Client: The target is the bacterial recombination protein RecR: MFYPEPIERLIDNLTRLPGIGRKTATRLAFFLLNAKEGYITELSRSLVDIKEKIRLCSVCFNITDTDPCVICRDERRDKTSVCVVEESSHMMVIESSNPGHFRYHILHGVINPIEGVGPDDIRINELRDRVVREGITEVIVATNLNIEGNTTAHYIGEILKPYDVRITRIASGIPVGGDIVYIDPLTIKSSLENRKKL

The starting minibinder is: GAEEFFEFALELAKENPPLYRPFRYQKLFYRKLRERYGKDSPVYKAGMKALKESSEQYQEEYKPDNEKMKEMIKNL

Here is the predicted structure of the unmutated complex.
């Protein structure tokens, strides 16, 4: 209650964002107070636009402003190969590596009984329907390599068993350019054991 | 079963604190998975397959000389 009400309201709204405390929100509010009017209008419009224009792709459930999304419309991509990810942000990271010509499927979560998330709470049934409808012959499961992601991967493998589809799982490795000093021991041991002849 | 596996794993991990917390989380995860869906459900079986696979990989990479752990993993 130290600032005029419009400033306090802005600070309060910014503080509701994850990872933003009141000190940071106050600094951001004063930056915006001193920003050019054109920037404020553009920022305001962009906030509204994500609520008005963003939807889920009816094919892959990616976050998109067009349906089907740009990837699903891309005729150069392999229509029978799908990479399954937990979230749209994971797809964007994978896509940035130029990984090939497959398409994506976004689960919007992983199986996690501690948080009350079951198989029907994420887009697994829709993946199965896609495999049948689109004649998918390969499913690459790129959920995170942890207990939730691995449980989800095995469940996908189980429900897709009745169909003639090749199911593969991403592998672990030391990141390219990574510093061995900071890599966990399990990853280092796995990388050494899986070493290949030059 | 999973309960016997985690009881054994946690006892071994008492002398290795960095392993203790991950095993406690995993024990909770699989217990809740069984309670919610039942041990005959496809989702619980998928979880147990994931546990077996990761435990076998861990055993081969870090504890090759623990024959009792190997036997308990086989019986998962």
């Amino acid at each position: 209650m130290f600032y005029p009400e419009p400033i306090e309201r802005l600070i309060d709204n910014l503080t509701r964002l994850p990872g933003i405390g009141r000190k940071t929100a106050t600094r951001l509010a004063f930056f915006l107070l001193n920003a050019k009017e054109g920037y404020i209008t553009e920022l305001s419009r962009s906030l509204v636009d994500i609520k008005e224009k963003i939807r889920l792709c009816s094919v892959c459930f990616n976050i998109t402003d067009t349906d089907p999304c740009v990837i699903c419309r891309d005729e150069r991509r392999d229509k029978t190969s799908v990479c399954v990810v937990e979230e749209s942000s994971h797809m964007m990271v994978i896509e940035s590596s130029n990984p090939g010509h497959f398409r994506y499927h976004i689960l919007h979560g992983v199986i996690n009984p501690i948080e009350g998330v079951g198989p029907d709470d994420i887009r697994i049934n829709e993946l199965r329907d896609r495999v049948v409808r689109e004649g998918i012959t390969e499913v690459i499961v790129a959920t995170n390599l942890n207990i939730e992601g691995n449980t989800t991967a095995h469940y996908i493998g189980e429900i897709l068993k009745p169909y003639d589809v090749r199911i593969t799982r991403i592998a672990s490795g030391i990141p390219v350019g990574g510093d061995i000093v900071y890599i966990d021991p399990l990853t280092i041991k796995s990388s050494l054991e899986n070493r290949k002849k030059l | 079963g999973a309960e016997e596996f985690f009881e054994f794993a946690l006892e071994l991990a008492k002398e290795n604190p960095p392993l203790y917390r991950p095993f406690r989380y995993q024990k909770l995860f699989y217990r809740k998975l069984r309670e919610r869906y039942g041990k005959d459900s496809p989702v619980y079986k998928a979880g147990m397959k994931a546990l077996k696979e990761s435990s076998e990989q861990y055993q081969e990479e870090y504890k090759p000389d623990n024959e009792k752990m190997k036997e308990m993993i086989k019986n998962l």

Consultant: All the structures and outcomes here come from computation, and none from measurement.

Client: What does E53Y do to the binder?

Consultant: It makes binding far less likely, by the model. Binder Glu53, in helix 3, hydrogen-bonds to the target's His154, whereas tyrosine only rests against it. Further along the helix, binder Tyr58 and Glu61 also lose contacts. The polar bond probably matters more than added bulk.

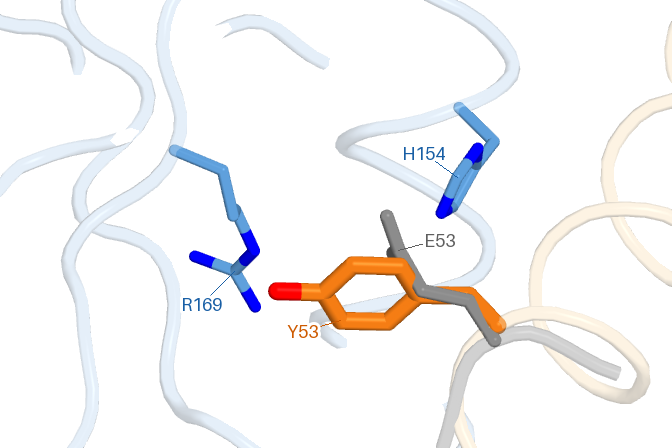
E53Y beside target His154 and Arg169, with the old side chain gray, the new one orange and target residues blue. Only one of the repeated predictions is pictured each time, with dashes for its possible hydrogen bonds; the text counts only contacts that most of the models share.

Client: How about F29S?

Consultant: Predicted binding becomes much less likely. Binder Phe29, in helix 2, lies between the target's loop at Asn112, Pro113 and Ile114 and its helix at Ile147, Glu148 and Thr151. With serine, the model cannot place the binder reliably. A small polar side chain presumably leaves this largely nonpolar site unfilled.

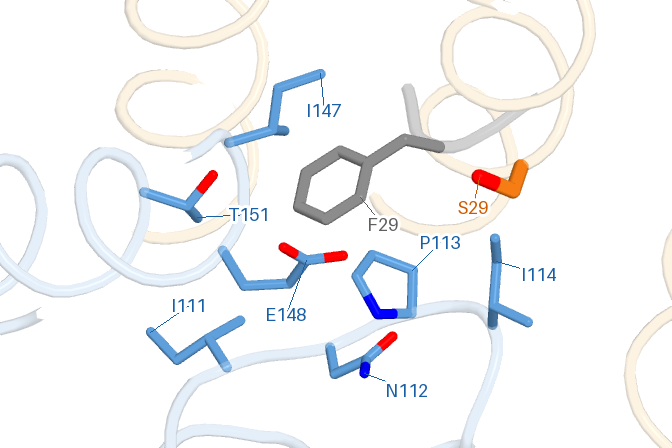
F29S with target residues including Pro113, Ile114, Ile147 and Thr151.

Client: And L33K together with R36K?

Consultant: That candidate is far less likely to bind, by the model. In binder helix 2, Leu33 touches target Pro113, and Arg36 hydrogen-bonds to the backbone of target Gly116. With both lysines, no dependable binding arrangement emerges. Putting charge against proline or losing arginine's branched hydrogen-bond donor could be responsible, but the pair cannot be separated.

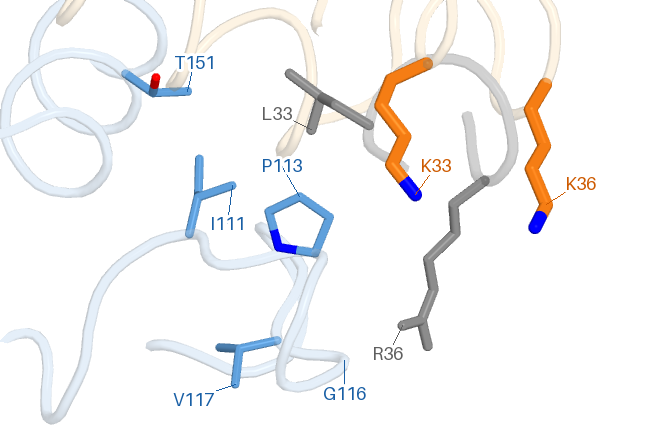
L33K and R36K laid onto the earlier design's pose, near target Pro113 and Gly116.

Client: What happens with E61T?

Consultant: The model finds it more likely to bind. Binder Glu61 touched target Lys189 and Ser190, with a backbone hydrogen bond to Lys189. Threonine sits against target Pro185 and Leu186 instead, and its methyl group may suit that nonpolar patch. Binder Glu60 gains a salt bridge to Lys189, although binder Tyr58 and Tyr62 give up some contacts. This becomes the best design so far.

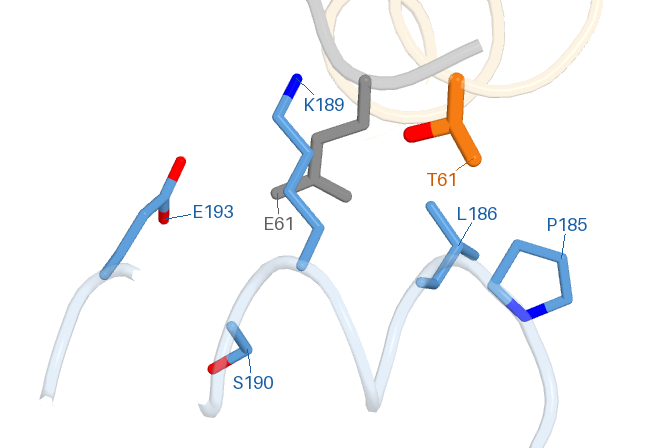
E61T near target Pro185, Leu186 and Lys189.

Client: Suppose we add L28F and A46L to it?

Consultant: The predicted chance of binding drops sharply, so neither is kept. Binder residue 28, in helix 2, touches target Ile114 either way. In helix 3, Leu46 keeps alanine's contacts with target His154 and Tyr155 and reaches Glu158, but binder Pro42 comes away from Tyr155. Extra bulk may push the helices apart, though either mutation could be at fault.

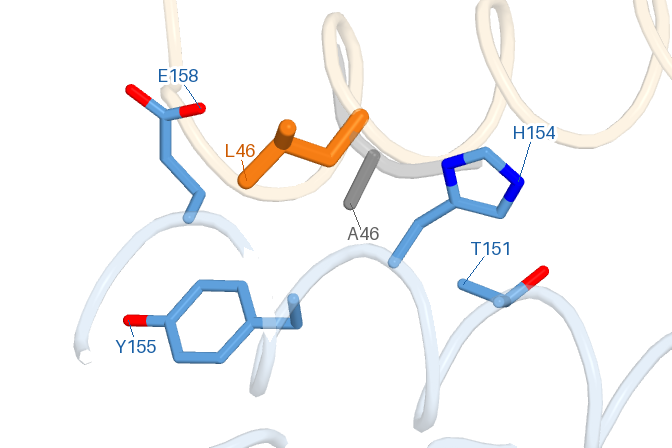
A46L against target His154, Tyr155 and Glu158.

Client: What about Y62L?

Consultant: It is about as likely to bind as the best design so far, by the model. Binder Tyr62 covers target Pro185 and Leu186, while leucine reaches only Pro185. The smaller nonpolar side chain seems adequate in this setting, but tyrosine stays.

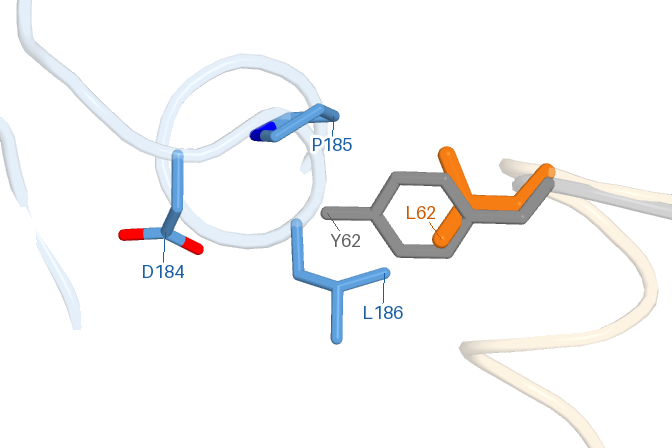
Y62L beside target Asp184, Pro185 and Leu186.

Client: How do K49E and E53G fare together?

Consultant: Binding is much less likely in the prediction. Binder residue 49 still touches target His154, and no longer puts a positive charge near target Lys161. Gly53, however, loses the hydrogen bond to His154, and glycine tends to loosen helices. That echoes E53Y, although K49E may share the blame.

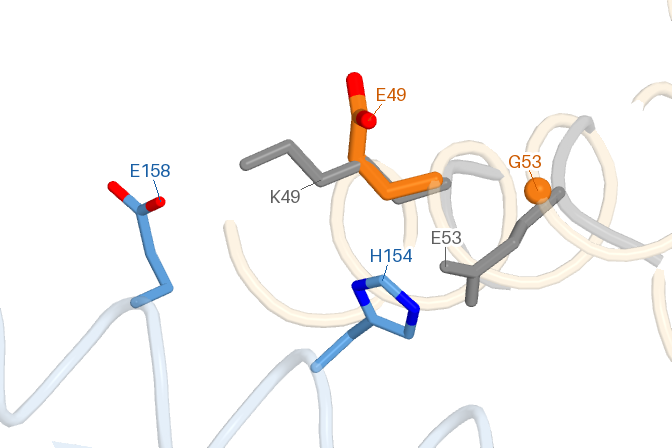
K49E and E53G near target His154 and Glu158.

Client: And A50V?

Consultant: The modelled likelihood of binding is essentially unchanged. Like alanine, binder Val50 meets target Asn150 and His154, and binder Gln57 now touches target Leu186. There appears to be room for a slightly larger side chain, with no clear benefit, so alanine remains.

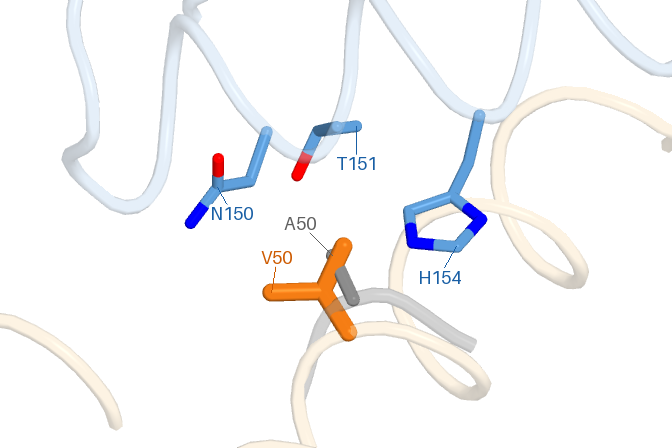
A50V facing target Asn150, Thr151 and His154.

Client: What does Y58E do?

Consultant: By the model, the binder becomes far less likely to bind. Its Tyr58 only grazes target Leu186, and glutamate finds no lasting contact. Binder Tyr25 loses its packing against target Ile147 and Glu148, and binder Tyr62 leaves Leu186, despite a new salt bridge between binder Arg21 and Glu148. A charge here may disturb how the binder sits.

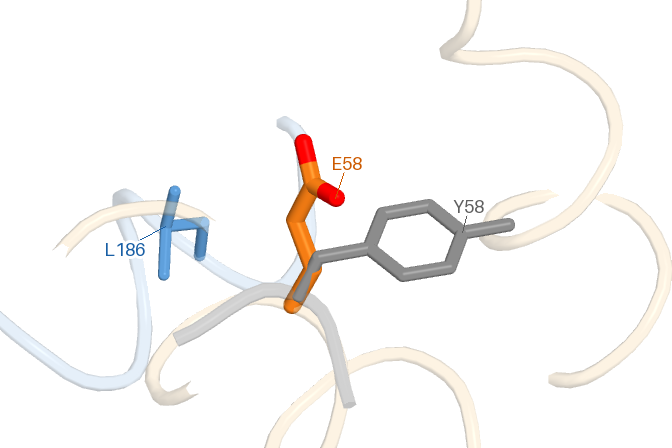
Y58E near target Leu186.

Client: What if A46S is paired with A50P?

Consultant: The pair makes binding much less likely, according to the model. Binder Ser46 still touches target His154 and Tyr155, and Pro50 still touches Asn150 and His154, so the contacts do not explain it. Proline lacks the backbone hydrogen a helix needs and may strain helix 3, but serine could contribute too.

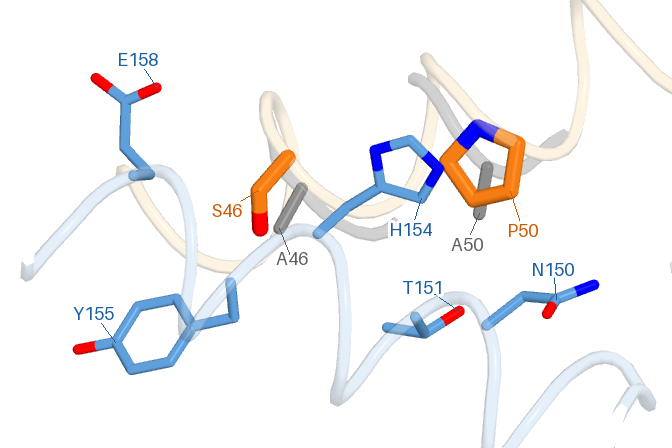
A46S and A50P along target Asn150, His154 and Tyr155.

Client: How about Q26W with Y58I?

Consultant: This candidate is more likely to bind, by the model. Binder Trp26, in helix 2, meets target Ile147 as glutamine did, but offers a broad nonpolar face. Ile58 brushes target Leu186 much as tyrosine did. Binder Ala50 gains contact with target Thr151, while binder Glu60 loses its salt bridge. Better nonpolar packing is plausible, though neither mutation can be credited alone. Both join E61T in the best design so far.

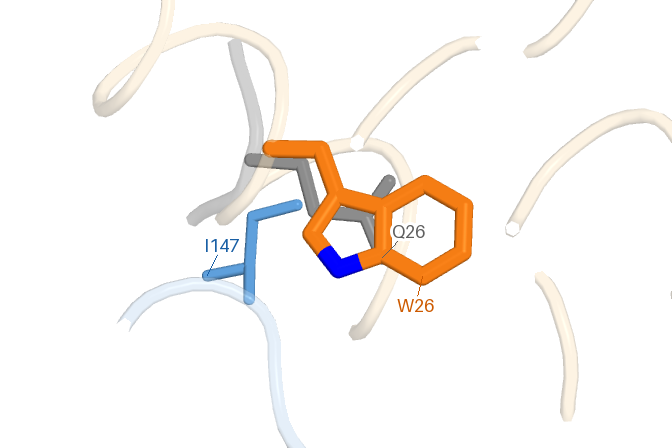
Q26W against target Ile147.

Client: And E3D on that design?

Consultant: Its predicted likelihood of binding falls steeply, so Glu3 stays. Neither side chain, in binder helix 1, holds a contact with the target. Elsewhere, binder Arg36 shifts its hydrogen bond from the backbone of target Pro113 to that of Gly116, and binder Tyr62 loses target Leu186. Aspartate favors helices less than glutamate does, but any link to those shifts is uncertain.

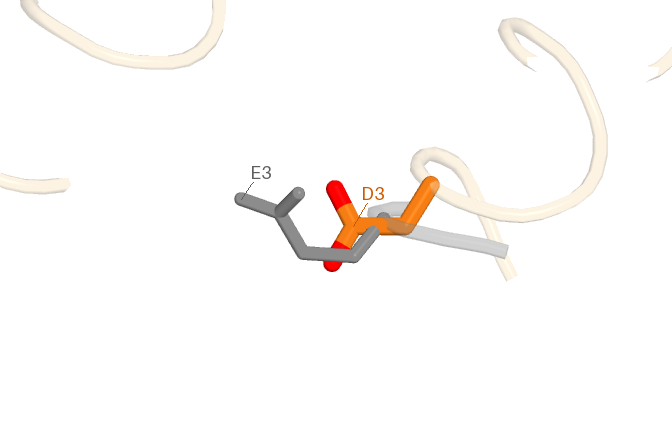
E3D, with no target residue close enough to draw.

Client: What does Y62L do in the current design?

Consultant: Here the model rates binding far less likely, and tyrosine is retained. Binder Tyr62 touches target Pro185 and Leu186, but leucine now holds neither. Binder Thr61 also loses Pro185, and binder Arg36 lets go of target Pro113. Since this mutation was neutral before Q26W and Y58I, its effect seems to depend on the surrounding residues.

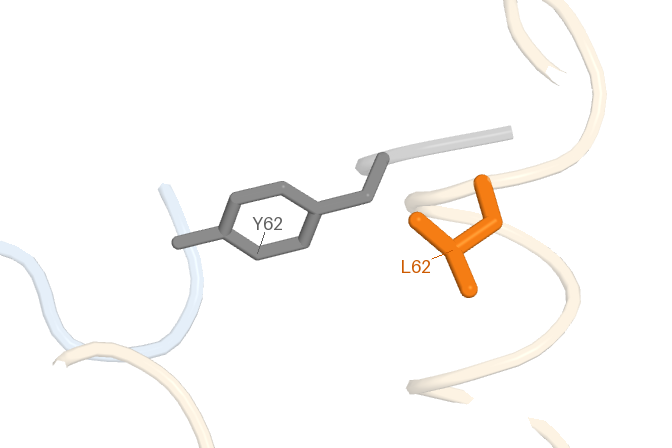
Y62L with the old binder laid onto the new pose, and no target residue close enough to draw.

Client: What about E15D?

Consultant: Binding is more likely, by the model. Residue 15 lies in a binder loop and has no stable target contact before or after, so the contacts offer no explanation. Aspartate often suits turns and might steady the loop. The mutation is carried into the best design so far.

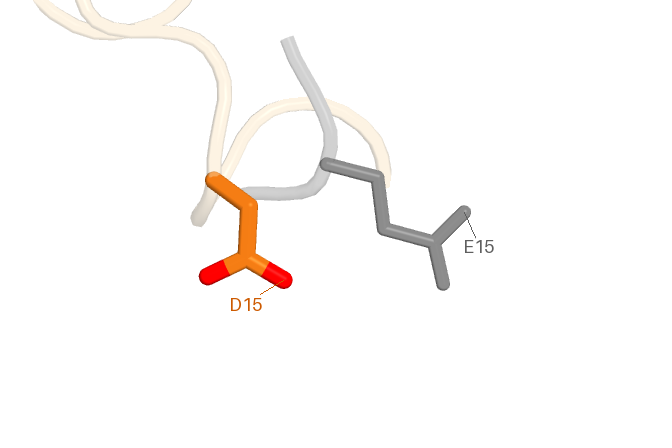
E15D, with no target residue near enough to show.

Client: And V43H with T61V?

Consultant: That combination is less likely to bind in the model. Binder Val43, in helix 3, touches target Ile111, Pro119 and Tyr155, and histidine loses Ile111. Val61 keeps threonine's contacts with target Pro185, Leu186 and Lys189. Binder Lys49 gains a salt bridge to target Glu158, but binder Tyr37 loses a hydrogen bond to target Gly118's backbone, and binder Leu51 leaves target Ile147. Polar histidine may fit poorly, though T61V could also matter. Neither is kept.

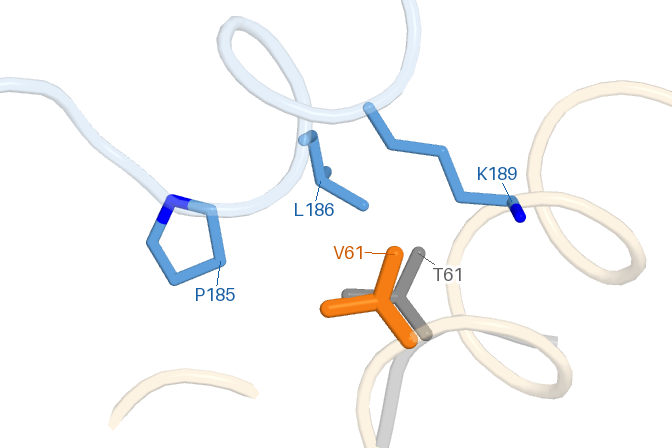
T61V beside target Pro185, Leu186 and Lys189.

Client: Which design comes out best overall?

Consultant: The one carrying E15D, Q26W, Y58I and E61T. It has a confidently predicted interface and is far more likely to bind than the starting design, by the model. Its sequence is: GAEEFFEFALELAKDNPPLYRPFRYWKLFYRKLRERYGKDSPVYKAGMKALKESSEQIQETYKPDNEKMKEMIKNL

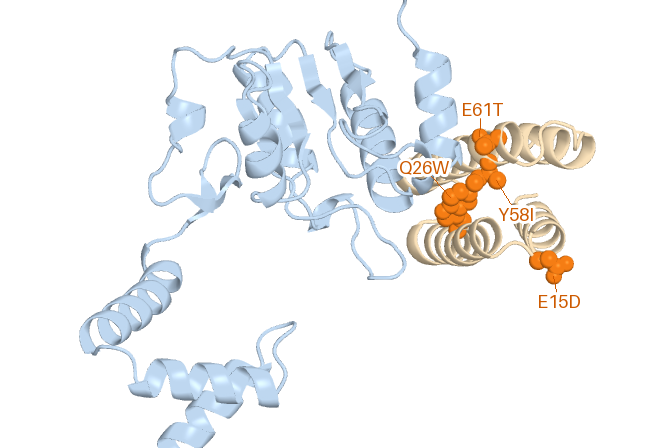
The final complex, with the target pale blue, the binder pale orange and side chains that differ from the start as orange spheres.

Client: So what does this target want from a binder?

Consultant: The predictions favor a nonpolar face on binder helix 2, covering target Pro113, Ile114 and Ile147. Phe29 is central, flanked by Tyr25, Trp26, Leu28 and Leu33, while Arg36 and Tyr37 hydrogen-bond to the target loop's backbone.

On binder helix 3, they favor compact nonpolar residues at 43, 46 and 50 against the target surface around Asn150 to Tyr155, and Glu53 as a hydrogen-bond partner for target His154. Target Pro185 and Leu186 suit binder Ile58, Thr61 and Tyr62. Away from the interface, the model prefers binder Glu3 and Asp15.

They argue against a small polar residue at binder position 29, a negative charge at 58, losing Glu53, and shortening Tyr62 in the final design. Lysines at 33 and 36, bulk at 28 and 46, histidine at 43 and helix breakers at 50 or 53 also look risky, though that evidence comes only from paired mutations.